Scientist: The target is a DUF3223 domain-containing protein from Pseudomonadota: MAKKPFSLANGRSWSTRQEAIAHFTEMLGRYKVDETVPQGTDHDDLLALLQHYDRDVPQGQETKIGIGVERFAKGQCRGEGFTRPCFFVHRADGSSDDFSFIKAVRS

The starting nanobody, numbered sequentially along its chain, is: QVQLQESGGGLVQAGGSLRLSCKASGITLSSYLLTWYRQAPGKERELVALITNKDKTRTVDSVKGRFTISRDNVQNTVYLEMNNLKPEDTAVYYCNALDVDRDVEYWGQGTQVTVSS

Modelled complex:
């Protein structure tokens, strides 16, 4: 199977989707649970990833970005048989949600 | 039936070395994103190192320069070479194989590494 590049609107790109997923896997590993992702490169990459993920959501349906991103953080999600770390989006209205960068890259 | 089987763990003195292996059956690892995680008692499972299907590697800062991930596609095995081990490296180590295209991942059962001071 030919490998296709993966690119985000902020100018970030990788030669394959697996390389993009490796990027976000390593990024997640740099934070502690409950730690906020500071403004900067990591924040910008996560925002661009959610913009990519949300691009196919039909108008009028809920998006991961919602009314606007306030911050990203590392949290815990339920996995198969154990709790695993994941990214959360915290929105301007005080709501939050987890998201899968694997699903976002695949979208 | 897919299985990932870790081996090579054990008890080692601080400063010592171990090589962990994770042999796969039921899948061919060459196209997978391969990752080692570890989990110490009372802590969350955390990333240690990963290797892509193009053999690009990444390691977390706490083990950088001490641990090396590699893959052998002929043996269908991923390795973690661990050098200059410290007591804080004590954990159960798990291998993980991710098929990005199918969003399917497999986990091994884990191997215990214990580093005594």
């Amino acid at each position: 199977m030919a490998k296709k590049p993966f690119s985000l609107a902020n100018g970030r790109s990788w030669s394959t989707r697996q390389e993009a997923i490796a990027h976000f896997t390593e990024m997640l590993g740099r934070y502690k649970v409950d730690e906020t992702v500071p403004q900067g490169t990591d924040h910008d990459d996560l925002l661009a990833l959610l913009q990519h993920y949300d691009r196919d959501v039909p108008q009028g349906q809920e998006t991961k970005i919602g009314i606007g991103v306030e911050r990203f953080a590392k949290g815990q999600c339920r996995g198969e048989g154990f709790t695993r770390p994941c990214f959360f989006v915290h929105r301007a209205d005080g709501s939050s949600d987890d998201f899968s960068f694997i699903k976002a890259v695949r979208s | 039936q897919v299985q990932l089987q870790e081996s090579g763990g054990g008890l080692v003195q601080a400063g010592g070395s171990l090589r962990l292996s994770c042999k796969a059956s039921g899948i061919t690892l060459s196209s997978y994103l391969l990752t080692w995680y570890r989990q110490a008692p009372g802590k969350e499972r955390e990333l240690v190192a990963l290797i892509t299907n193009k053999d690009k590697t990444r390691t977390v800062d706490s083990v950088k320069g001490r641990f090396t991930i590699s893959r052998d596609n002929v043996q269908n095995t991923v390795y973690l070479e661990m050098n200059n081990l410290k007591p804080e490296d004590t954990a159960v180590y798990y291998c993980n194989a991710l098929d990005v295209d199918r969003d399917v991942e497999y986990w091994g059962q884990g191997t215990q590494v214990t580093v005594s001071s």

Every effect here is judged from a computer-modelled structure, and none has been confirmed by experiment.

The first round puts leucine in place of Tyr32 in CDR1 and serine in place of Asn53 in CDR2. What happens?

Colleague: The pair is expected to enhance affinity and becomes the best design so far. Ser53 keeps the backbone hydrogen bond to the target's Gln18 and trades asparagine's packing for further hydrogen bonding there. Position 32 only grazes Gln18 either way. A small hydroxyl may suit that glutamine, but neither swap is tested alone.

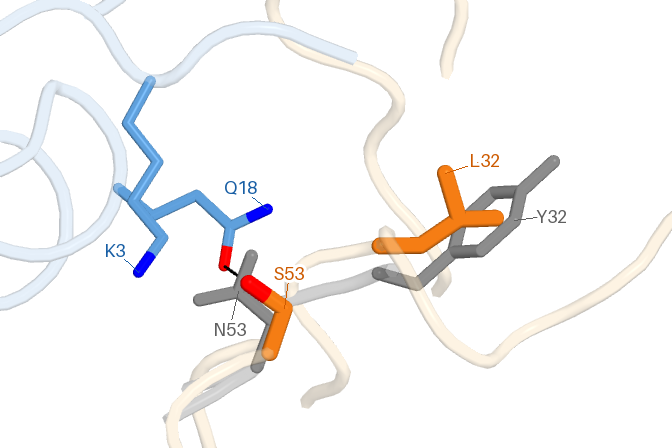
Leucine in place of Tyr32 and serine in place of Asn53 near target Lys3 and Gln18, with old side chains gray, new ones orange and target residues blue. In every panel, a dashed line is a polar contact in that particular model; only those that persist from model to model count as bonds in the text.

Scientist: What about lysine in place of Leu33, in CDR1?

Colleague: That is expected to reduce affinity sharply. Leucine rests against the target's Gln18 and Ile21, while the lysine variant has no reliable pose. Perhaps a charge is hard to accommodate beside the nonpolar Ile21.

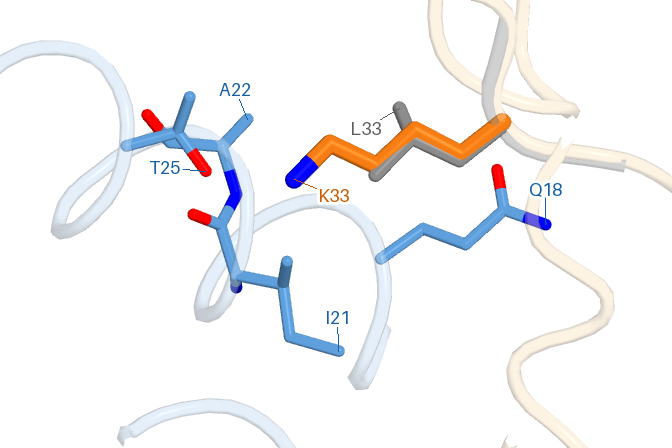
Lysine in place of Leu33, overlaid on the earlier pose, with target Gln18, Ile21, Ala22 and Thr25.

Scientist: And aspartate in place of Ser31 in CDR1, with tyrosine in place of Leu50 in CDR2?

Colleague: Predicted affinity stays about level, so neither is kept. Asp31 retains the backbone hydrogen bond to target Gln18 and adds a salt bridge to Lys3. Tyr50 still meets target Ala22 but loses leucine's contact with Thr25. The swaps could offset each other, or both could matter little.

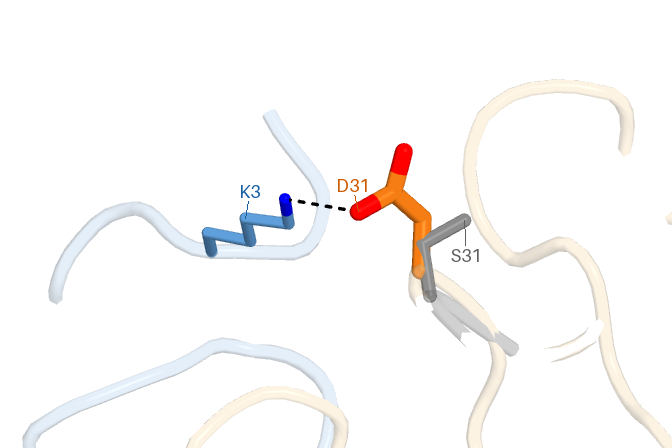
Aspartate in place of Ser31, with target Lys3.

Scientist: The next round has tyrosine in place of Arg58, in CDR2.

Colleague: This swap is expected to enhance affinity, and it carries forward. Arginine lies against the target's Ala22 and Glu26; tyrosine touches only Glu26. Meanwhile, the binder's Leu33 moves from target Ile21 to Ala22, and its Leu47 gains contact with Gly29. The rigid ring may seat the binder better along this helix, though some other contacts disappear.

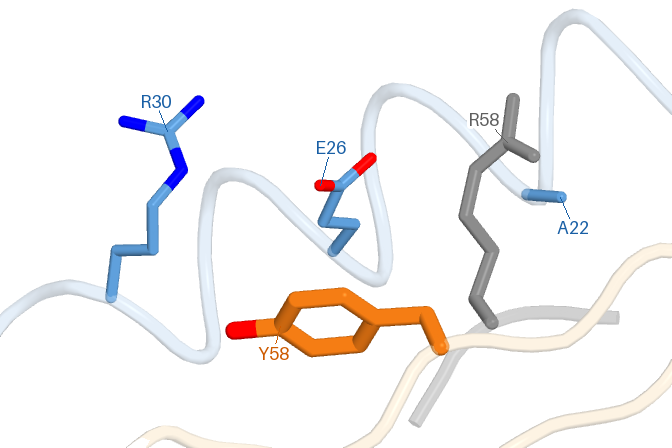
Tyrosine in place of Arg58, with target Ala22, Glu26 and Arg30.

Scientist: How does asparagine in place of Leu32 fare?

Colleague: No real change in affinity is expected, and leucine stays. Both side chains merely brush the target's Gln18, so polarity probably matters little here. A salt bridge appears between the binder's Lys56 and target Glu26, without evident benefit.

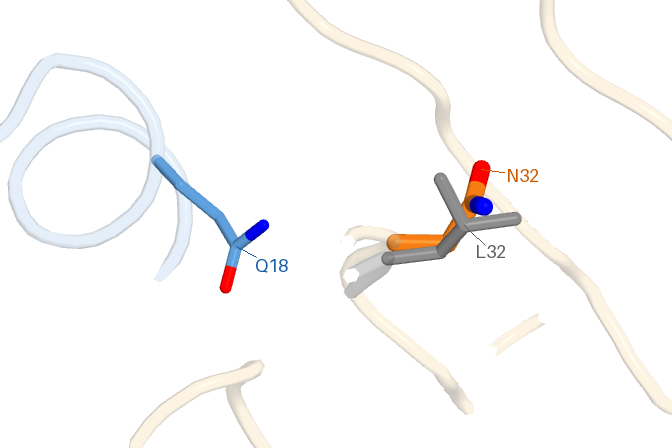
Asparagine in place of Leu32, with target Gln18.

Scientist: In CDR3, what of histidine in place of Arg102 together with arginine in place of Asp103?

Colleague: They are expected to leave affinity much as it is, and aren't adopted. Position 102 goes from a glancing touch on target Arg106 to no stable contact. Arg103 still lies against Arg106, but puts like charges together where aspartate made a salt bridge. That this costs so little suggests the bridge is dispensable.

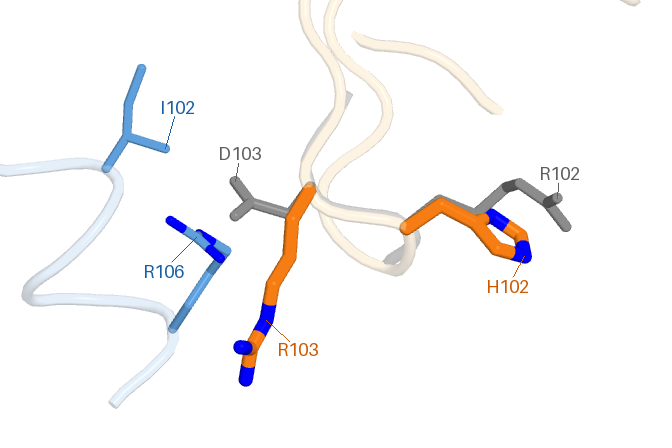
Histidine in place of Arg102 and arginine in place of Asp103, with target Ile102 and Arg106.

Scientist: Staying in CDR3, isoleucine in place of Val100?

Colleague: It is expected to reduce affinity, so valine remains. Both nestle among the target's Arg17, Gln18, Ile21 and Arg106, with a backbone hydrogen bond to Arg106. The contacts don't explain the loss, though the extra carbon might crowd a snug site.

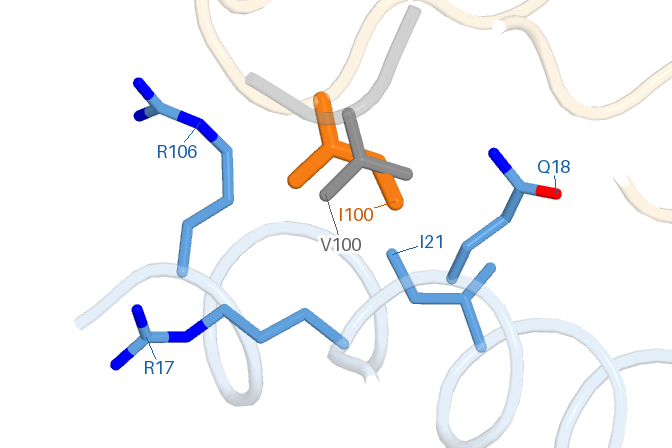
Isoleucine in place of Val100, with target Arg17, Gln18, Ile21 and Arg106.

Scientist: Suppose we have alanine in place of Thr52 in CDR2 and aspartate in place of Leu98 in CDR3.

Colleague: Together they are expected to reduce affinity, and both are dropped. Ala52 settles against target Ala22, which threonine only skimmed. Position 98 gives up hydrophobic contact with target Ile21 and Ile102 for a salt bridge to Arg106 and a backbone hydrogen bond to Gln18, and the pose shifts. The polar contacts may not repay the lost packing, but the swaps can't be separated.

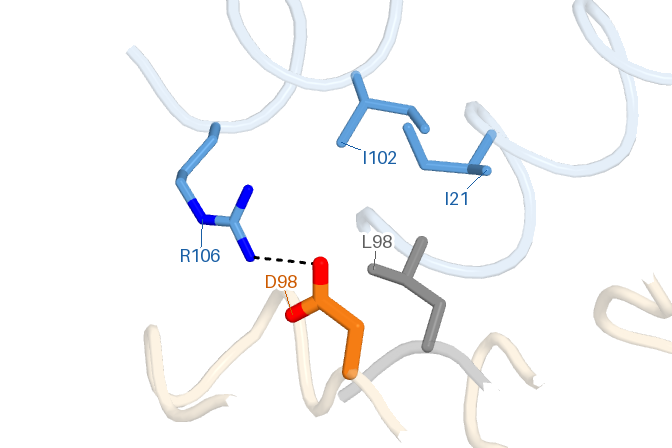
Aspartate in place of Leu98, with target Ile21, Ile102 and Arg106.

Scientist: What does glutamine in place of Asp101, in CDR3, do?

Colleague: Affinity is expected to hold steady, and aspartate is retained. The salt bridge to the target's Lys3 goes, and Gln101 makes a backbone hydrogen bond to Arg106. Lys3 sits in a loop, where a charge pair may be too mobile to contribute much.

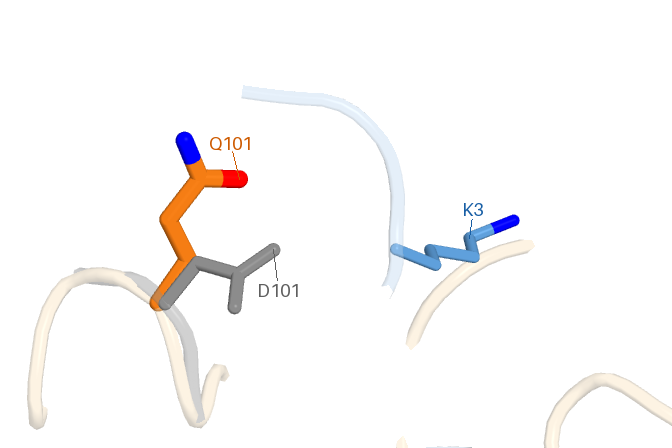
Glutamine in place of Asp101, with target Lys3.

Scientist: Back in CDR1, isoleucine in place of Leu33?

Colleague: A large reduction in affinity is expected. Leucine touches target Gln18 and Ala22 in the best design so far; isoleucine touches Gln18 and Ile21, and the binder's Val100 loses its packing against target Arg106. Isoleucine branches closer to the backbone, so, taken with the lysine result, this site seems to need leucine's shape as well as its hydrophobicity.

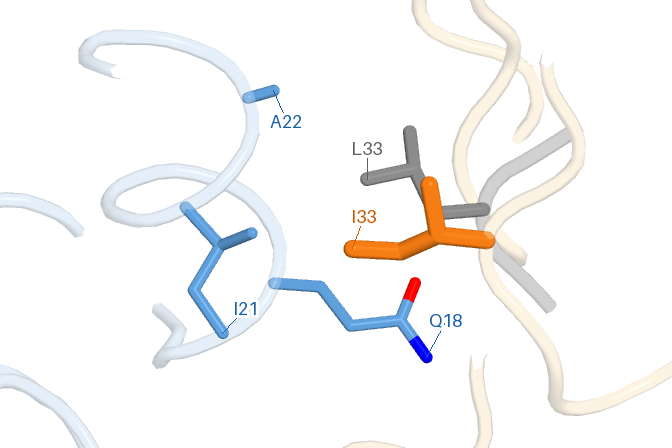
Isoleucine in place of Leu33, with target Gln18, Ile21 and Ala22.

Scientist: And a round with arginine in place of Lys56, in CDR2?

Colleague: Arginine is expected to enhance affinity, making this the best design so far. Lysine has no lasting contact, whereas Arg56 forms salt bridges with the target's Glu19 and Glu26. Those lie two turns apart on one helix face, and the broad guanidinium group plausibly spans them better. The binder's Leu50 also gains contact with Glu26.

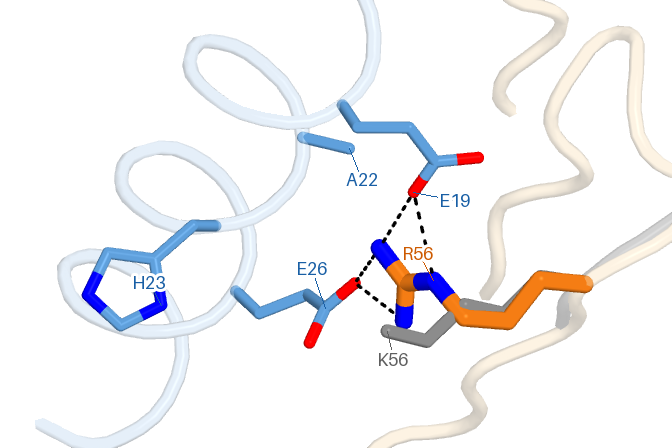
Arginine in place of Lys56, with target Glu19, Ala22, His23 and Glu26.

Scientist: Now take proline in place of Thr52, with arginine in place of Tyr58.

Colleague: That combination is expected to reduce affinity greatly. Proline loses threonine's hydrogen bond and close contact with target Glu19, and could distort CDR2. Arg58 forms salt bridges with Glu19 and Glu26 and touches Ala22, but Arg56 already serves those glutamates in the best design so far. Either swap may contribute, and arginine at 58 has already ranked below tyrosine.

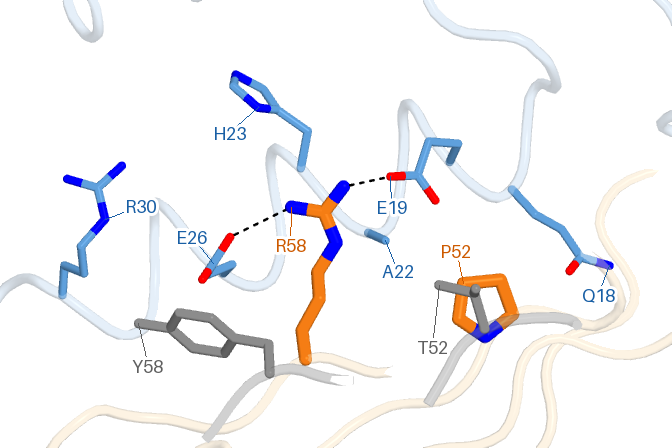
Proline in place of Thr52 and arginine in place of Tyr58, with target Gln18, Glu19, Ala22, His23, Glu26 and Arg30.

Scientist: What about tryptophan in place of Leu32?

Colleague: Expected affinity is essentially unchanged, so leucine stays. Even this large ring makes only leucine's faint contact with the target's Gln18, suggesting that the side chain points mostly away from the interface.

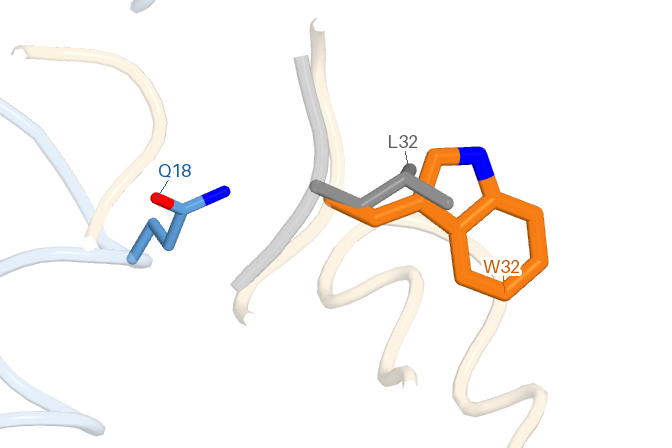
Tryptophan in place of Leu32, with target Gln18.

Scientist: Then proline in place of Leu50 and valine in place of Leu98?

Colleague: These are expected to reduce affinity severely. Leu50 covers the target's Ala22, Thr25 and Glu26, while proline scarcely reaches Thr25. Val98 no longer holds contact with target Ile21 or Ile102. Both shorter side chains probably leave gaps, though their shares of the loss are unknown.

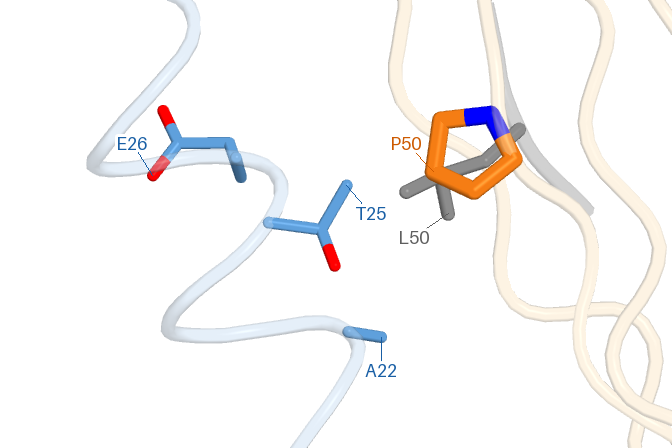
Proline in place of Leu50, with target Ala22, Thr25 and Glu26.

Scientist: How about phenylalanine in place of both Tyr58 and Leu98?

Colleague: The pair is expected to make little difference to affinity and isn't kept. Phe58 lies against target Glu26 as tyrosine does, and Phe98 preserves the contacts with Ile21 and Ile102. It seems that position 58 can spare its hydroxyl and position 98 accepts another large nonpolar group.

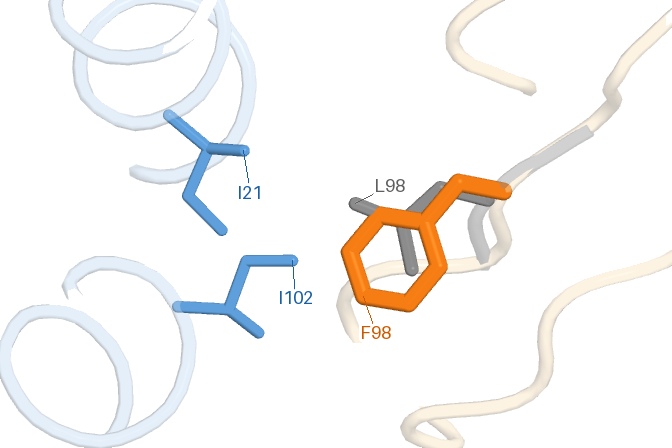
Phenylalanine in place of Leu98, with target Ile21 and Ile102.

Scientist: And serine in place of Leu98, alone?

Colleague: Here a steep fall in affinity is expected. Serine makes no persistent contact where leucine meets the target's Ile21 and Ile102, and the binder's Leu33 and Leu50 lose some packing too. This swap isolates position 98, and supports the idea that those isoleucines need a bulky hydrophobic partner.

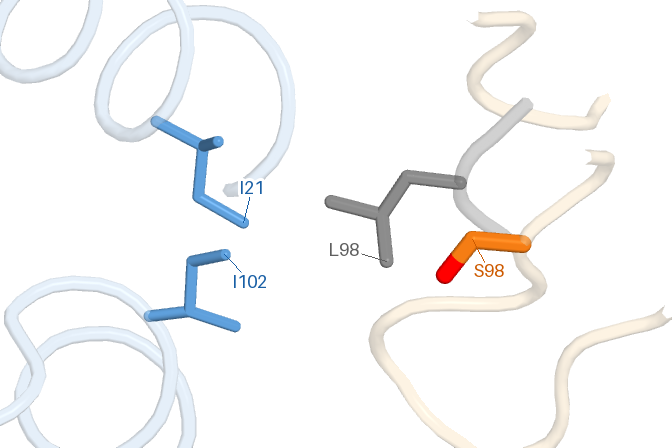
Serine in place of Leu98, with target Ile21 and Ile102.

Scientist: What happens with proline in place of Leu32?

Colleague: It is expected neither to enhance nor to reduce affinity appreciably, and is set aside. Like leucine, proline hardly reaches target Gln18. CDR1 apparently tolerates a constrained backbone here.

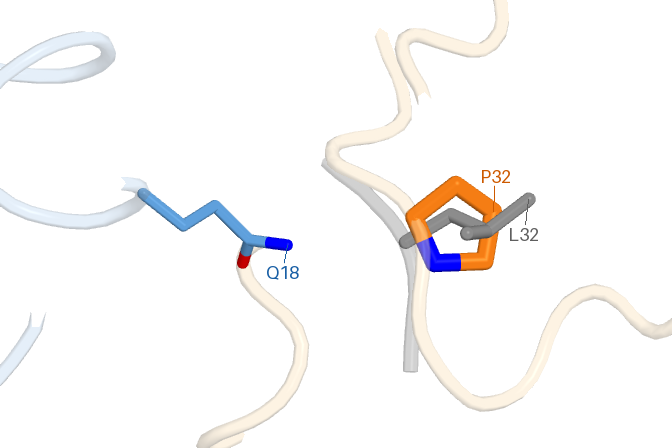
Proline in place of Leu32, with target Gln18.

Scientist: And asparagine in place of Asp101?

Colleague: Affinity is expected to stay about the same, so aspartate remains. Asparagine loses the salt bridges to target Lys3 and Arg17 but keeps the backbone hydrogen bond to Arg106. As with glutamine, the negative charge appears optional.

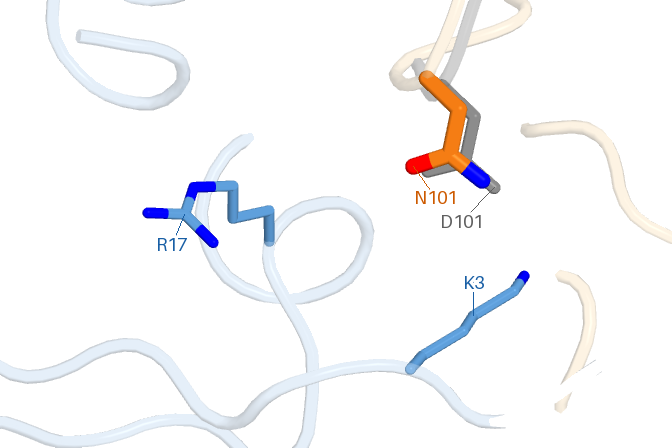
Asparagine in place of Asp101, with target Lys3 and Arg17.

Scientist: Which design comes out best overall?

Colleague: The one carrying Leu32, Ser53, Arg56 and Tyr58. It is expected to enhance affinity greatly over the start, and its interface is predicted with confidence: QVQLQESGGGLVQAGGSLRLSCKASGITLSSLLLTWYRQAPGKERELVALITSKDRTYTVDSVKGRFTISRDNVQNTVYLEMNNLKPEDTAVYYCNALDVDRDVEYWGQGTQVTVSS

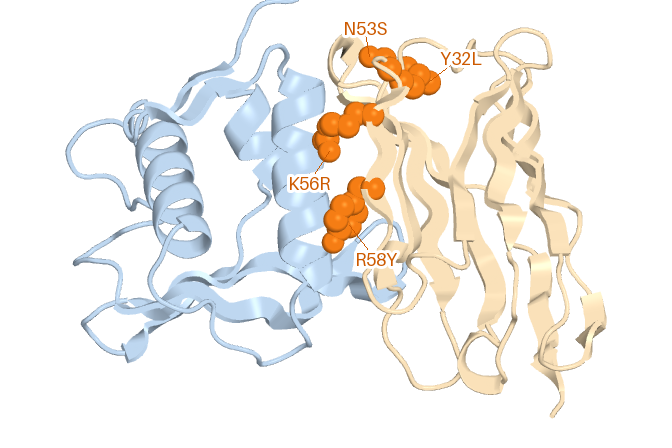
The final complex, with the target pale blue, the binder pale orange and side chains that differ from the start as orange spheres.

Scientist: So what does this target want from a binder?

Colleague: The predictions favor well-fitted nonpolar side chains along its helices: leucine at binder position 33 against target Gln18 and Ala22, valine at 100 beside Ile21, and leucine or perhaps phenylalanine at 98 against Ile21 and Ile102. Leu50 and Thr52 look worth keeping, though they change only in pairs.

Facing the target's Glu19 and Glu26, they favor arginine at 56 and an aromatic ring at 58. Serine at 53 hydrogen-bonds to target Gln18, though it shares credit with Leu32. Binder position 32 is permissive, and the charges at 101 to 103 seem to matter little.

They disfavor lysine or isoleucine at 33, isoleucine at 100, small or polar residues at 98, and the combinations with proline at 50 or 52. On this surface, a new salt bridge is not predicted to make up for lost packing.